Engineer: The starting design is a nanobody against an acyl dehydratase from Pseudonocardia. How does it sit?

Target: MSDHPLVGDPLGPVGHRPDAVELFQYSAVLWNSHRIHYDADYTRDVAGHPAVVVPGPLQGTYLEQLLTGWARPGRLVELRYRNRASAYVDEELLAHGRVLEVGTDGRTVRCEVWLATADGRTTTTGEGTVELGWT

Nanobody: QVQLVESGGGLVQAGGSLRLSCAASGFTISGYGAAWYRQAPGKEREWVAAIDPSGDITRYADSVKGRFTISRDNAKNTVYLQMNSLKPEDTAVYYCNVLIVGGGDEFYEYWGQGTQVTVSA

Predicted complex (target, then binder):
Amino acid sequence: MSDHPLVGDPLGPVGHRPDAVELFQYSAVLWNSHRIHYDADYTRDVAGHPAVVVPGPLQGTYLEQLLTGWARPGRLVELRYRNRASAYVDEELLAHGRVLEVGTDGRTVRCEVWLATADGRTTTTGEGTVELGWT
Amino acid sequence: QVQLVESGGGLVQAGGSLRLSCAASGFTISGYGAAWYRQAPGKEREWVAAIDPSGDITRYADSVKGRFTISRDNAKNTVYLQMNSLKPEDTAVYYCNVLIVGGGDEFYEYWGQGTQVTVSA
């Protein structure tokens, strides 16, 4: 898939369905290292049921996985993303991307990426740069 | 331009020690958490250690707990990984990672180019 990328080449889709166990494991790591505060208090006011929002940085890890999986054996150089809408536990989230630019070295590839629910609601958009493993 | 540059890798015998550095440029690291990852040949990248912005909270993968220490010197814009009691299984390229939280729900992830650590039996 990434051997000879061309502008316009698709990445994904790659599916994710975060559950309470994954959020707990993620929150333990995030709480200890980055202190990103997309917490459950914000999401529990709606409709009287606990509706746990998927934290923005967890949605970012799905975009990371898309890029690193696509670039294998390469590496992720940088990823920028912005949360556009809430995603909730137990929603299926699909990571997508498209090649925007291939550098003159043939190794550096810039991609747009986004995360959307199965029904098409975009929750996160971004742009990532990978270096492919070829020389 | 934002960069993370790892250094301090090398060849060391089992039981030895190395100290890795991750120097940040183009931004001030003190506002953000940082992490070390590693990738051995033919394996997936794995998380090793993480540190919060102030340096008060650290976490480690089970495989390195008690042997590795992450630290930071915010005045030097640098994060460190002290690796003691090294084992051949620790052989990998080590990468530094920072997540920068921007205003308005924006996030920026940066990764260094890595530094090789090779532990001989």
């Amino acid at each position: 898939m990434s051997d000879h990328p061309l502008v316009g080449d698709p990445l994904g889709p790659v599916g994710h369905r975060p559950d309470a166990v994954e959020l707990f494991q993620y929150s333990a790591v995030l709480w200890n290292s980055h202190r990103i505060h997309y917490d459950a208090d914000y999401t529990r006011d709606v409709a009287g049921h606990p509706a746990v929002v998927v934290p923005g940085p967890l949605q970012g890890t799905y975009l990371e996985q898309l890029l690193t999986g696509w670039a294998r054996p390469g590496r992720l150089v940088e990823l920028r993303y912005r949360n556009r809408a809430s995603a909730y536990v137990d929603e299926e989230l699909l990571a997508h991307g498209r090649v925007l630019e291939v550098g003159t070295d043939g190794r550096t590839v810039r991609c747009e990426v986004w995360l959307a629910t199965a029904d098409g609601r975009t929750t996160t958009t971004g742009e990532g740069t990978v270096e492919l493993g070829w020389t | 331009q934002v960069q993370l540059v790892e250094s301090g890798g090398g060849l060391v015998q089992a039981g030895g020690s190395l100290r890795l550095s991750c120097a940040a440029s183009g931004f001030t690291i003190s506002g953000y958490g940082a992490a070390w990852y590693r990738q051995a040949p033919g394996k997936e990248r794995e998380w090793v250690a993480a540190i919060d912005p102030s340096g008060d909270i650290t976490r480690y993968a089970d495989s390195v707990k008690g042997r590795f220490t992450i630290s930071r010197d915010n005045a030097k814009n640098t994060v460190y990984l002290q690796m003691n009691s090294l084992k051949p299984e620790d052989t990998a390229v080590y990468y530094c990672n920072v997540l920068i939280v921007g205003g308005g729900d924006e996030f920026y992830e940066y990764w260094g180019q890595g530094t090789q650590v090779t532990v001989s039996a």

Analyst: Its CDR3 runs along a target strand, with Phe107, Glu109 and Trp111 pairing backbones with the target's Tyr81, Leu79 and Val77. CDR2 meets the target's Asn32 and Ser33. Numbering is sequential along each chain, not an antibody scheme. All structures and outcomes here are unverified predictions from a model.

Engineer: The first trial changes the binder's Asp52 to Tyr and Phe107 to Arg. What is the predicted binding consequence?

Analyst: Decline, and a steep one. No reliable pose emerges. Asp52 in CDR2 has no stable contact, whereas Phe107 lies against the target's Tyr38, Pro57 and Tyr81. A charge among those rings is the likelier problem.

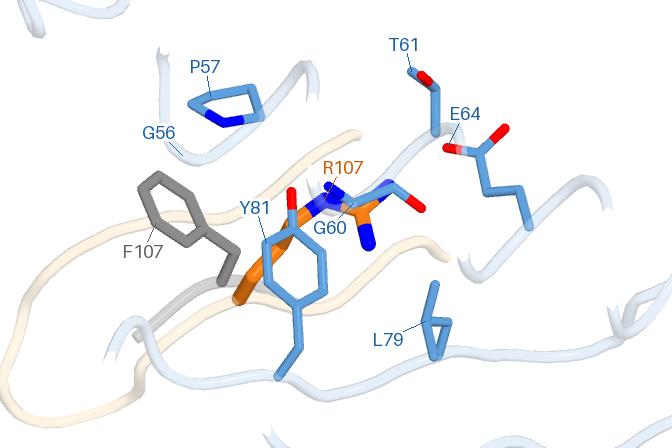
Phe107 to Arg, overlaid on the earlier pose near Pro57 and Tyr81, with the old side chain gray, the new orange and the target blue. Dashes in these pictures mark polar contacts in a single prediction; the text counts only contacts that most of the models share.

Engineer: Should I expect Phe107 to His with Glu109 to Gln to leave binding intact, or change it?

Analyst: Expect a change, much for the worse, with no dependable pose. Gln would remove a like charge beside the target's Glu64, but His is more polar than Phe and may suit the site at Pro57 poorly.

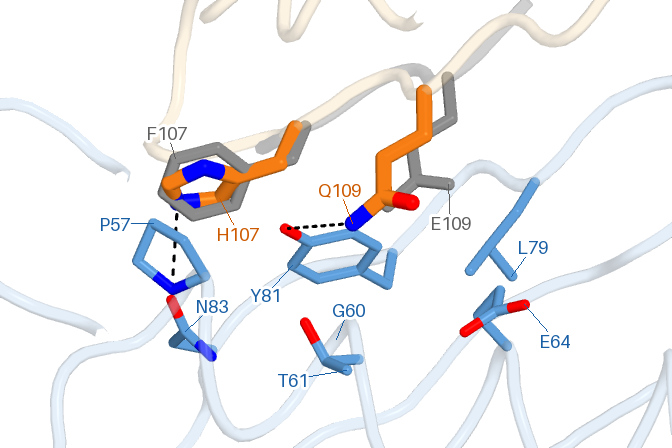
Phe107 to His and Glu109 to Gln, near Pro57, Glu64 and Tyr81.

Engineer: Does Pro53 to Phe with Glu109 to Tyr represent a predicted improvement?

Analyst: No, a large regression, and the model cannot place the binder. Pro53 in CDR2 has no lasting contact. Glu109 already presses against the target's Glu64 and Leu79, so a ring may not fit.

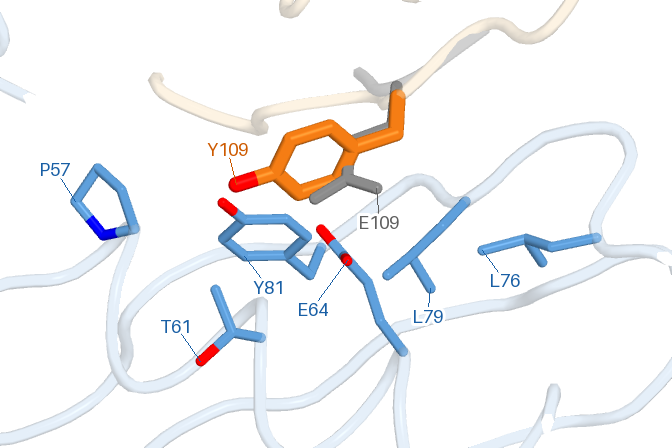
Glu109 to Tyr, overlaid on the earlier pose near Glu64 and Leu79.

Engineer: Is predicted binding preserved, improved or reduced following Val101 to Ile and Glu109 to Arg?

Analyst: Greatly reduced, without a convincing pose. Val101 in CDR3 holds no target contact. Arg could in principle pair with the target's Glu64, but its length may matter more than its charge.

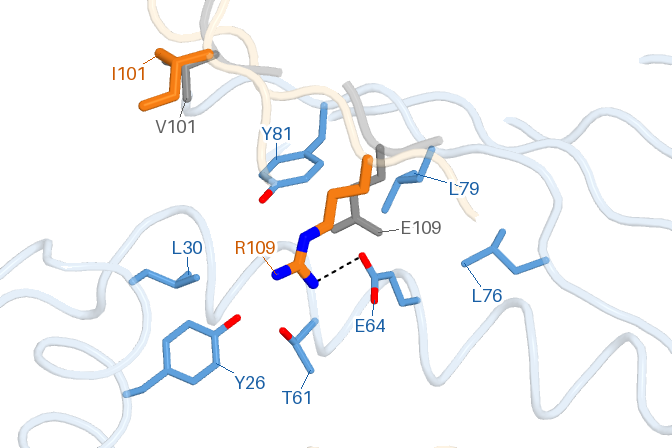
Val101 to Ile and Glu109 to Arg, with Leu30, Glu64 and Leu79.

Engineer: If I drop Tyr108 to Val with Tyr110 to Lys from the panel, do I miss a better binder?

Analyst: No, predicted binding is about the same, so the baseline stays. Val108 keeps the target's Arg80 and adds Glu78, while Lys110 rests on Glu78 as Tyr did. Contacts with its Ser33, Tyr38 and Val77 thin out elsewhere. Neither position seems to need a ring.

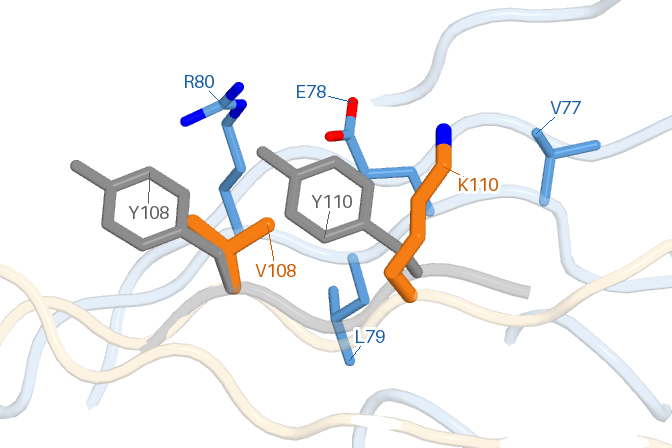
Tyr108 to Val and Tyr110 to Lys, beside Glu78 and Arg80.

Engineer: Give me a word for the predicted effect of Glu109 to Tyr with Tyr110 to Glu.

Analyst: Decline, a severe one, leaving the pose unresolved. Tyr109 may again crowd the target's Glu64 and Leu79, and Glu110 would put an acid where Tyr meets its Glu78. Either could be responsible.

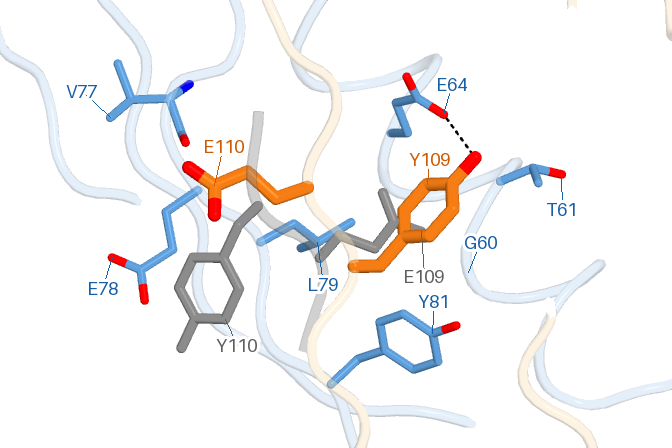
Glu109 to Tyr and Tyr110 to Glu, near Glu64, Glu78 and Leu79.

Engineer: Should I expect Pro53 to Tyr, Leu99 to Phe and Phe107 to Ser together to change binding?

Analyst: Expect it to be far worse, with no trustworthy pose. Ser removes the ring that covers the target's Pro57 and Tyr81, a plausible cause. But CDR3's Leu99, against the target's His34, also grows, as does position 53.

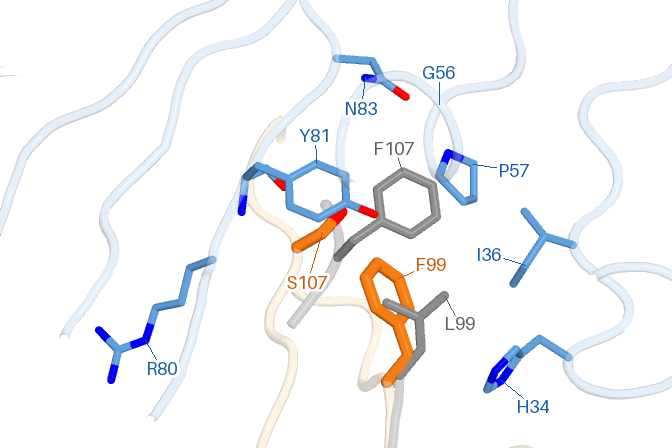
Leu99 to Phe and Phe107 to Ser, overlaid on the earlier pose near His34, Pro57 and Tyr81.

Engineer: Is Gly104 to Ser with Phe107 to Tyr a predicted improvement?

Analyst: No, neither better nor worse, and it isn't kept. Tyr107 retains Phe's contacts, suggesting that a six-membered ring suits this site. In CDR3, Gly104 only grazes the target's Arg82, while Ser104 makes a backbone hydrogen bond to it. Elsewhere, the binder's Glu44 loses its salt bridge to Arg72.

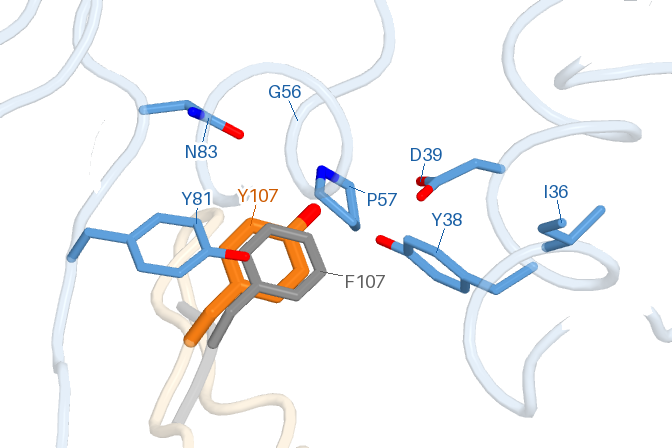
Phe107 to Tyr, beside Tyr38, Pro57 and Tyr81.

Engineer: Is modelled binding preserved, improved or reduced with Gly102 to Leu, Tyr108 to Leu and Glu109 to Ala?

Analyst: Improved, and this becomes the baseline. Ala109 keeps the backbone bond to the target's Leu79 without an acid beside Glu64. Leu108 still meets the target's Arg80, which Leu102 now brushes. The pose shifts: the binder's Trp111 reaches Glu64, Glu106 bridges to Arg80 and Leu99 meets Tyr81, while Phe107 leaves Tyr38. Charge relief plausibly helps, but no replacement is isolated.

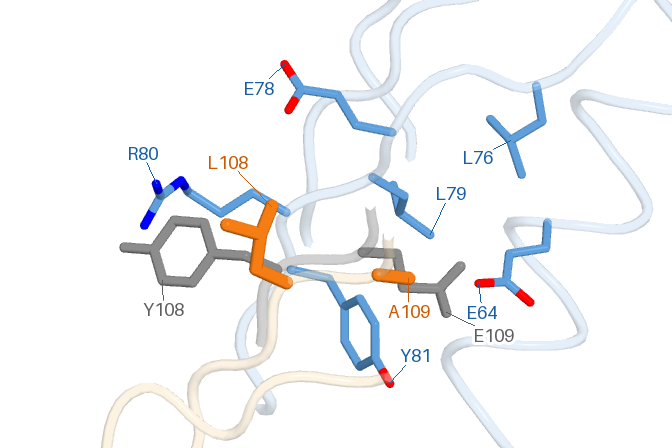
Tyr108 to Leu and Glu109 to Ala, near Glu64, Leu79 and Arg80.

Engineer: Would dropping Ile57 to Arg with Leu99 to Thr mean missing a better binder?

Analyst: No, predicted binding declines. Ile57 in CDR2 lies against the target's Trp31, whereas Arg only skims Ala28. Leu99 covers the target's Pro57 and Tyr81, but the shorter Thr scarcely reaches Tyr81. Both give up hydrophobic contact, which probably explains it.

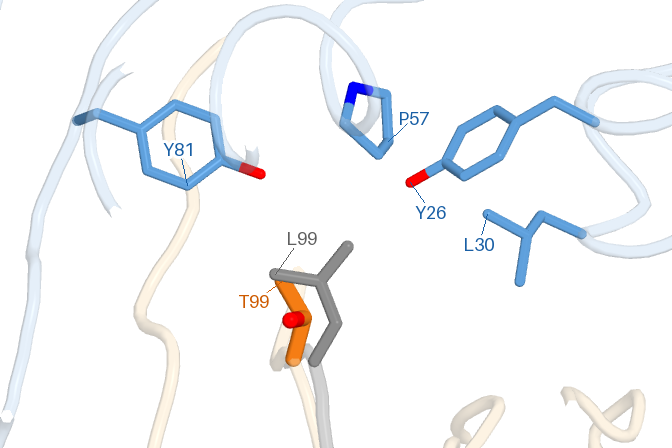
Leu99 to Thr, near Pro57 and Tyr81.

Engineer: What is predicted for Leu99 to Pro with Phe107 to Tyr?

Analyst: Decline, a drastic one, with no credible pose. Both original residues contact the target's Pro57 and Tyr81. Since Tyr107 is tolerated on the starting design, suspicion falls on Pro99, which could distort the base of CDR3.

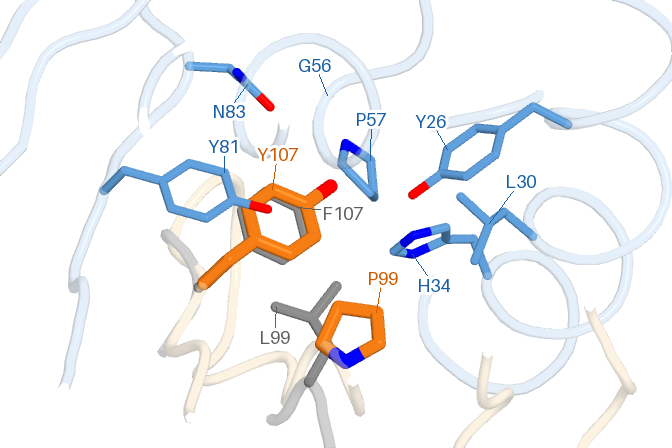
Leu99 to Pro and Phe107 to Tyr, around Pro57 and Tyr81.

Engineer: Should I expect Ile51 to Val with Leu99 to Arg to leave binding intact?

Analyst: Expect a change for the worse. Arg99 forms a salt bridge with the target's Glu64 but abandons Pro57 and Tyr81, and Val51 in CDR2 loses a faint touch on Trp31. The bridge apparently cannot repay the lost packing.

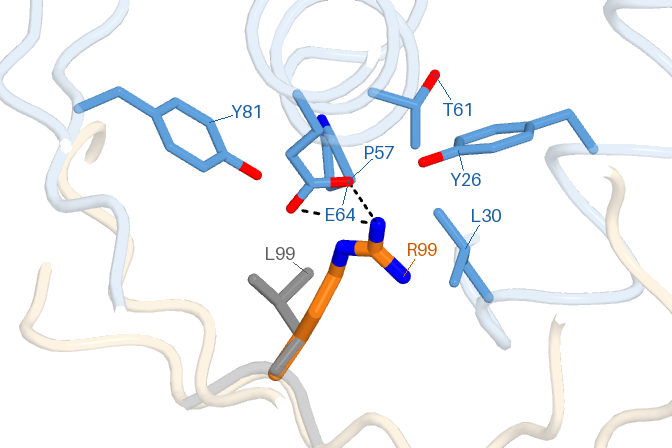
Leu99 to Arg, near Pro57, Glu64 and Tyr81.

Engineer: Does Tyr32 to His with Gly104 to Pro improve predicted binding?

Analyst: Yes, and both carry forward. Neither CDR1's position 32 nor CDR3's 104 holds a target contact before or after, though Leu102 now settles against the target's Arg80. Pro may stiffen the loop, but the contacts don't establish a cause.

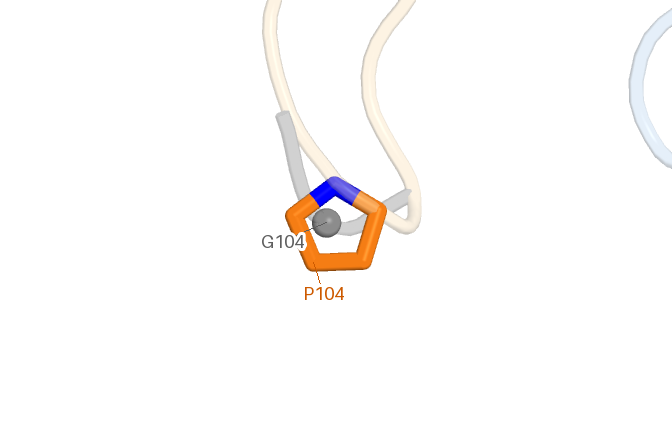
Gly104 to Pro, with no target residue close enough to draw.

Engineer: Is predicted binding preserved, improved or reduced following Gly33 to Ile and Val101 to Ile?

Analyst: Improved, making this the baseline. Where Gly33 in CDR1 offers no contact, Ile rests against the target's Leu30 and Ser33. Ile101 just reaches its His34, while the binder's Trp47 leaves Val29. The added hydrophobic surface at 33 looks the likelier contributor.

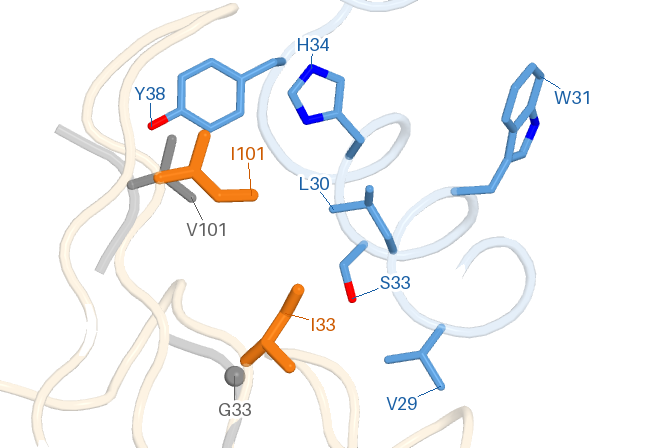
Gly33 to Ile and Val101 to Ile, near Leu30, Ser33 and His34.

Engineer: If I drop Ile33 to Ala with Ala109 to Glu, do I miss a better binder?

Analyst: No, predicted binding falls. Ala33 keeps only a light touch on the target's Leu30. Glu109 gains packing and a hydrogen bond to Tyr81, but again puts like charge beside Glu64, and the binder's Trp111 loses hydrogen bonds to Glu64 and Arg75. Both replacements may contribute.

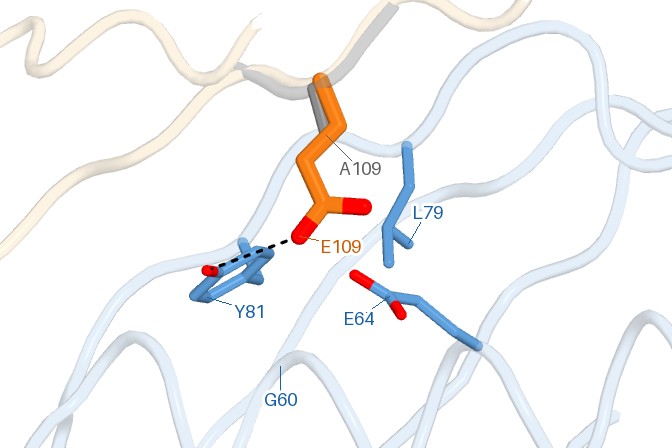
Ala109 to Glu, beside Glu64, Leu79 and Tyr81.

Engineer: Which design is best overall?

Analyst: The one carrying His32, Ile33, Ile101, Leu102, Pro104, Leu108 and Ala109. It is predicted to bind far better than the start, with moderate confidence in its interface.

Final design: QVQLVESGGGLVQAGGSLRLSCAASGFTISGHIAAWYRQAPGKEREWVAAIDPSGDITRYADSVKGRFTISRDNAKNTVYLQMNSLKPEDTAVYYCNVLIILGPDEFLAYWGQGTQVTVSA

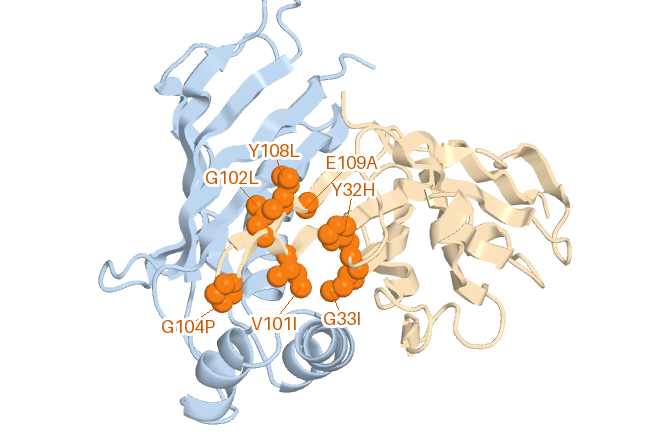
The final complex, with the target pale blue, the binder pale orange and the changed side chains as orange spheres.

Engineer: What does this target want from a binder?

Analyst: The predictions favor backbone pairing from binder positions 105, 107, 109 and 111 to the target's Asn83, Tyr81, Leu79 and Val77. They favor Phe at 107 and Leu at 99 over the target's Pro57, a small uncharged residue at 109 leaving Trp111 to meet Glu64, and Ile at 33 against Leu30. Glu106 pairs with the target's Arg80 and Arg82, while 108 and 110 appear more tolerant.

They disfavor Arg, His or Ser at 107, bulk or negative charge at 109, and giving up Leu99's packing, even for a salt bridge. Every trial combines replacements, so these individual preferences remain inferences.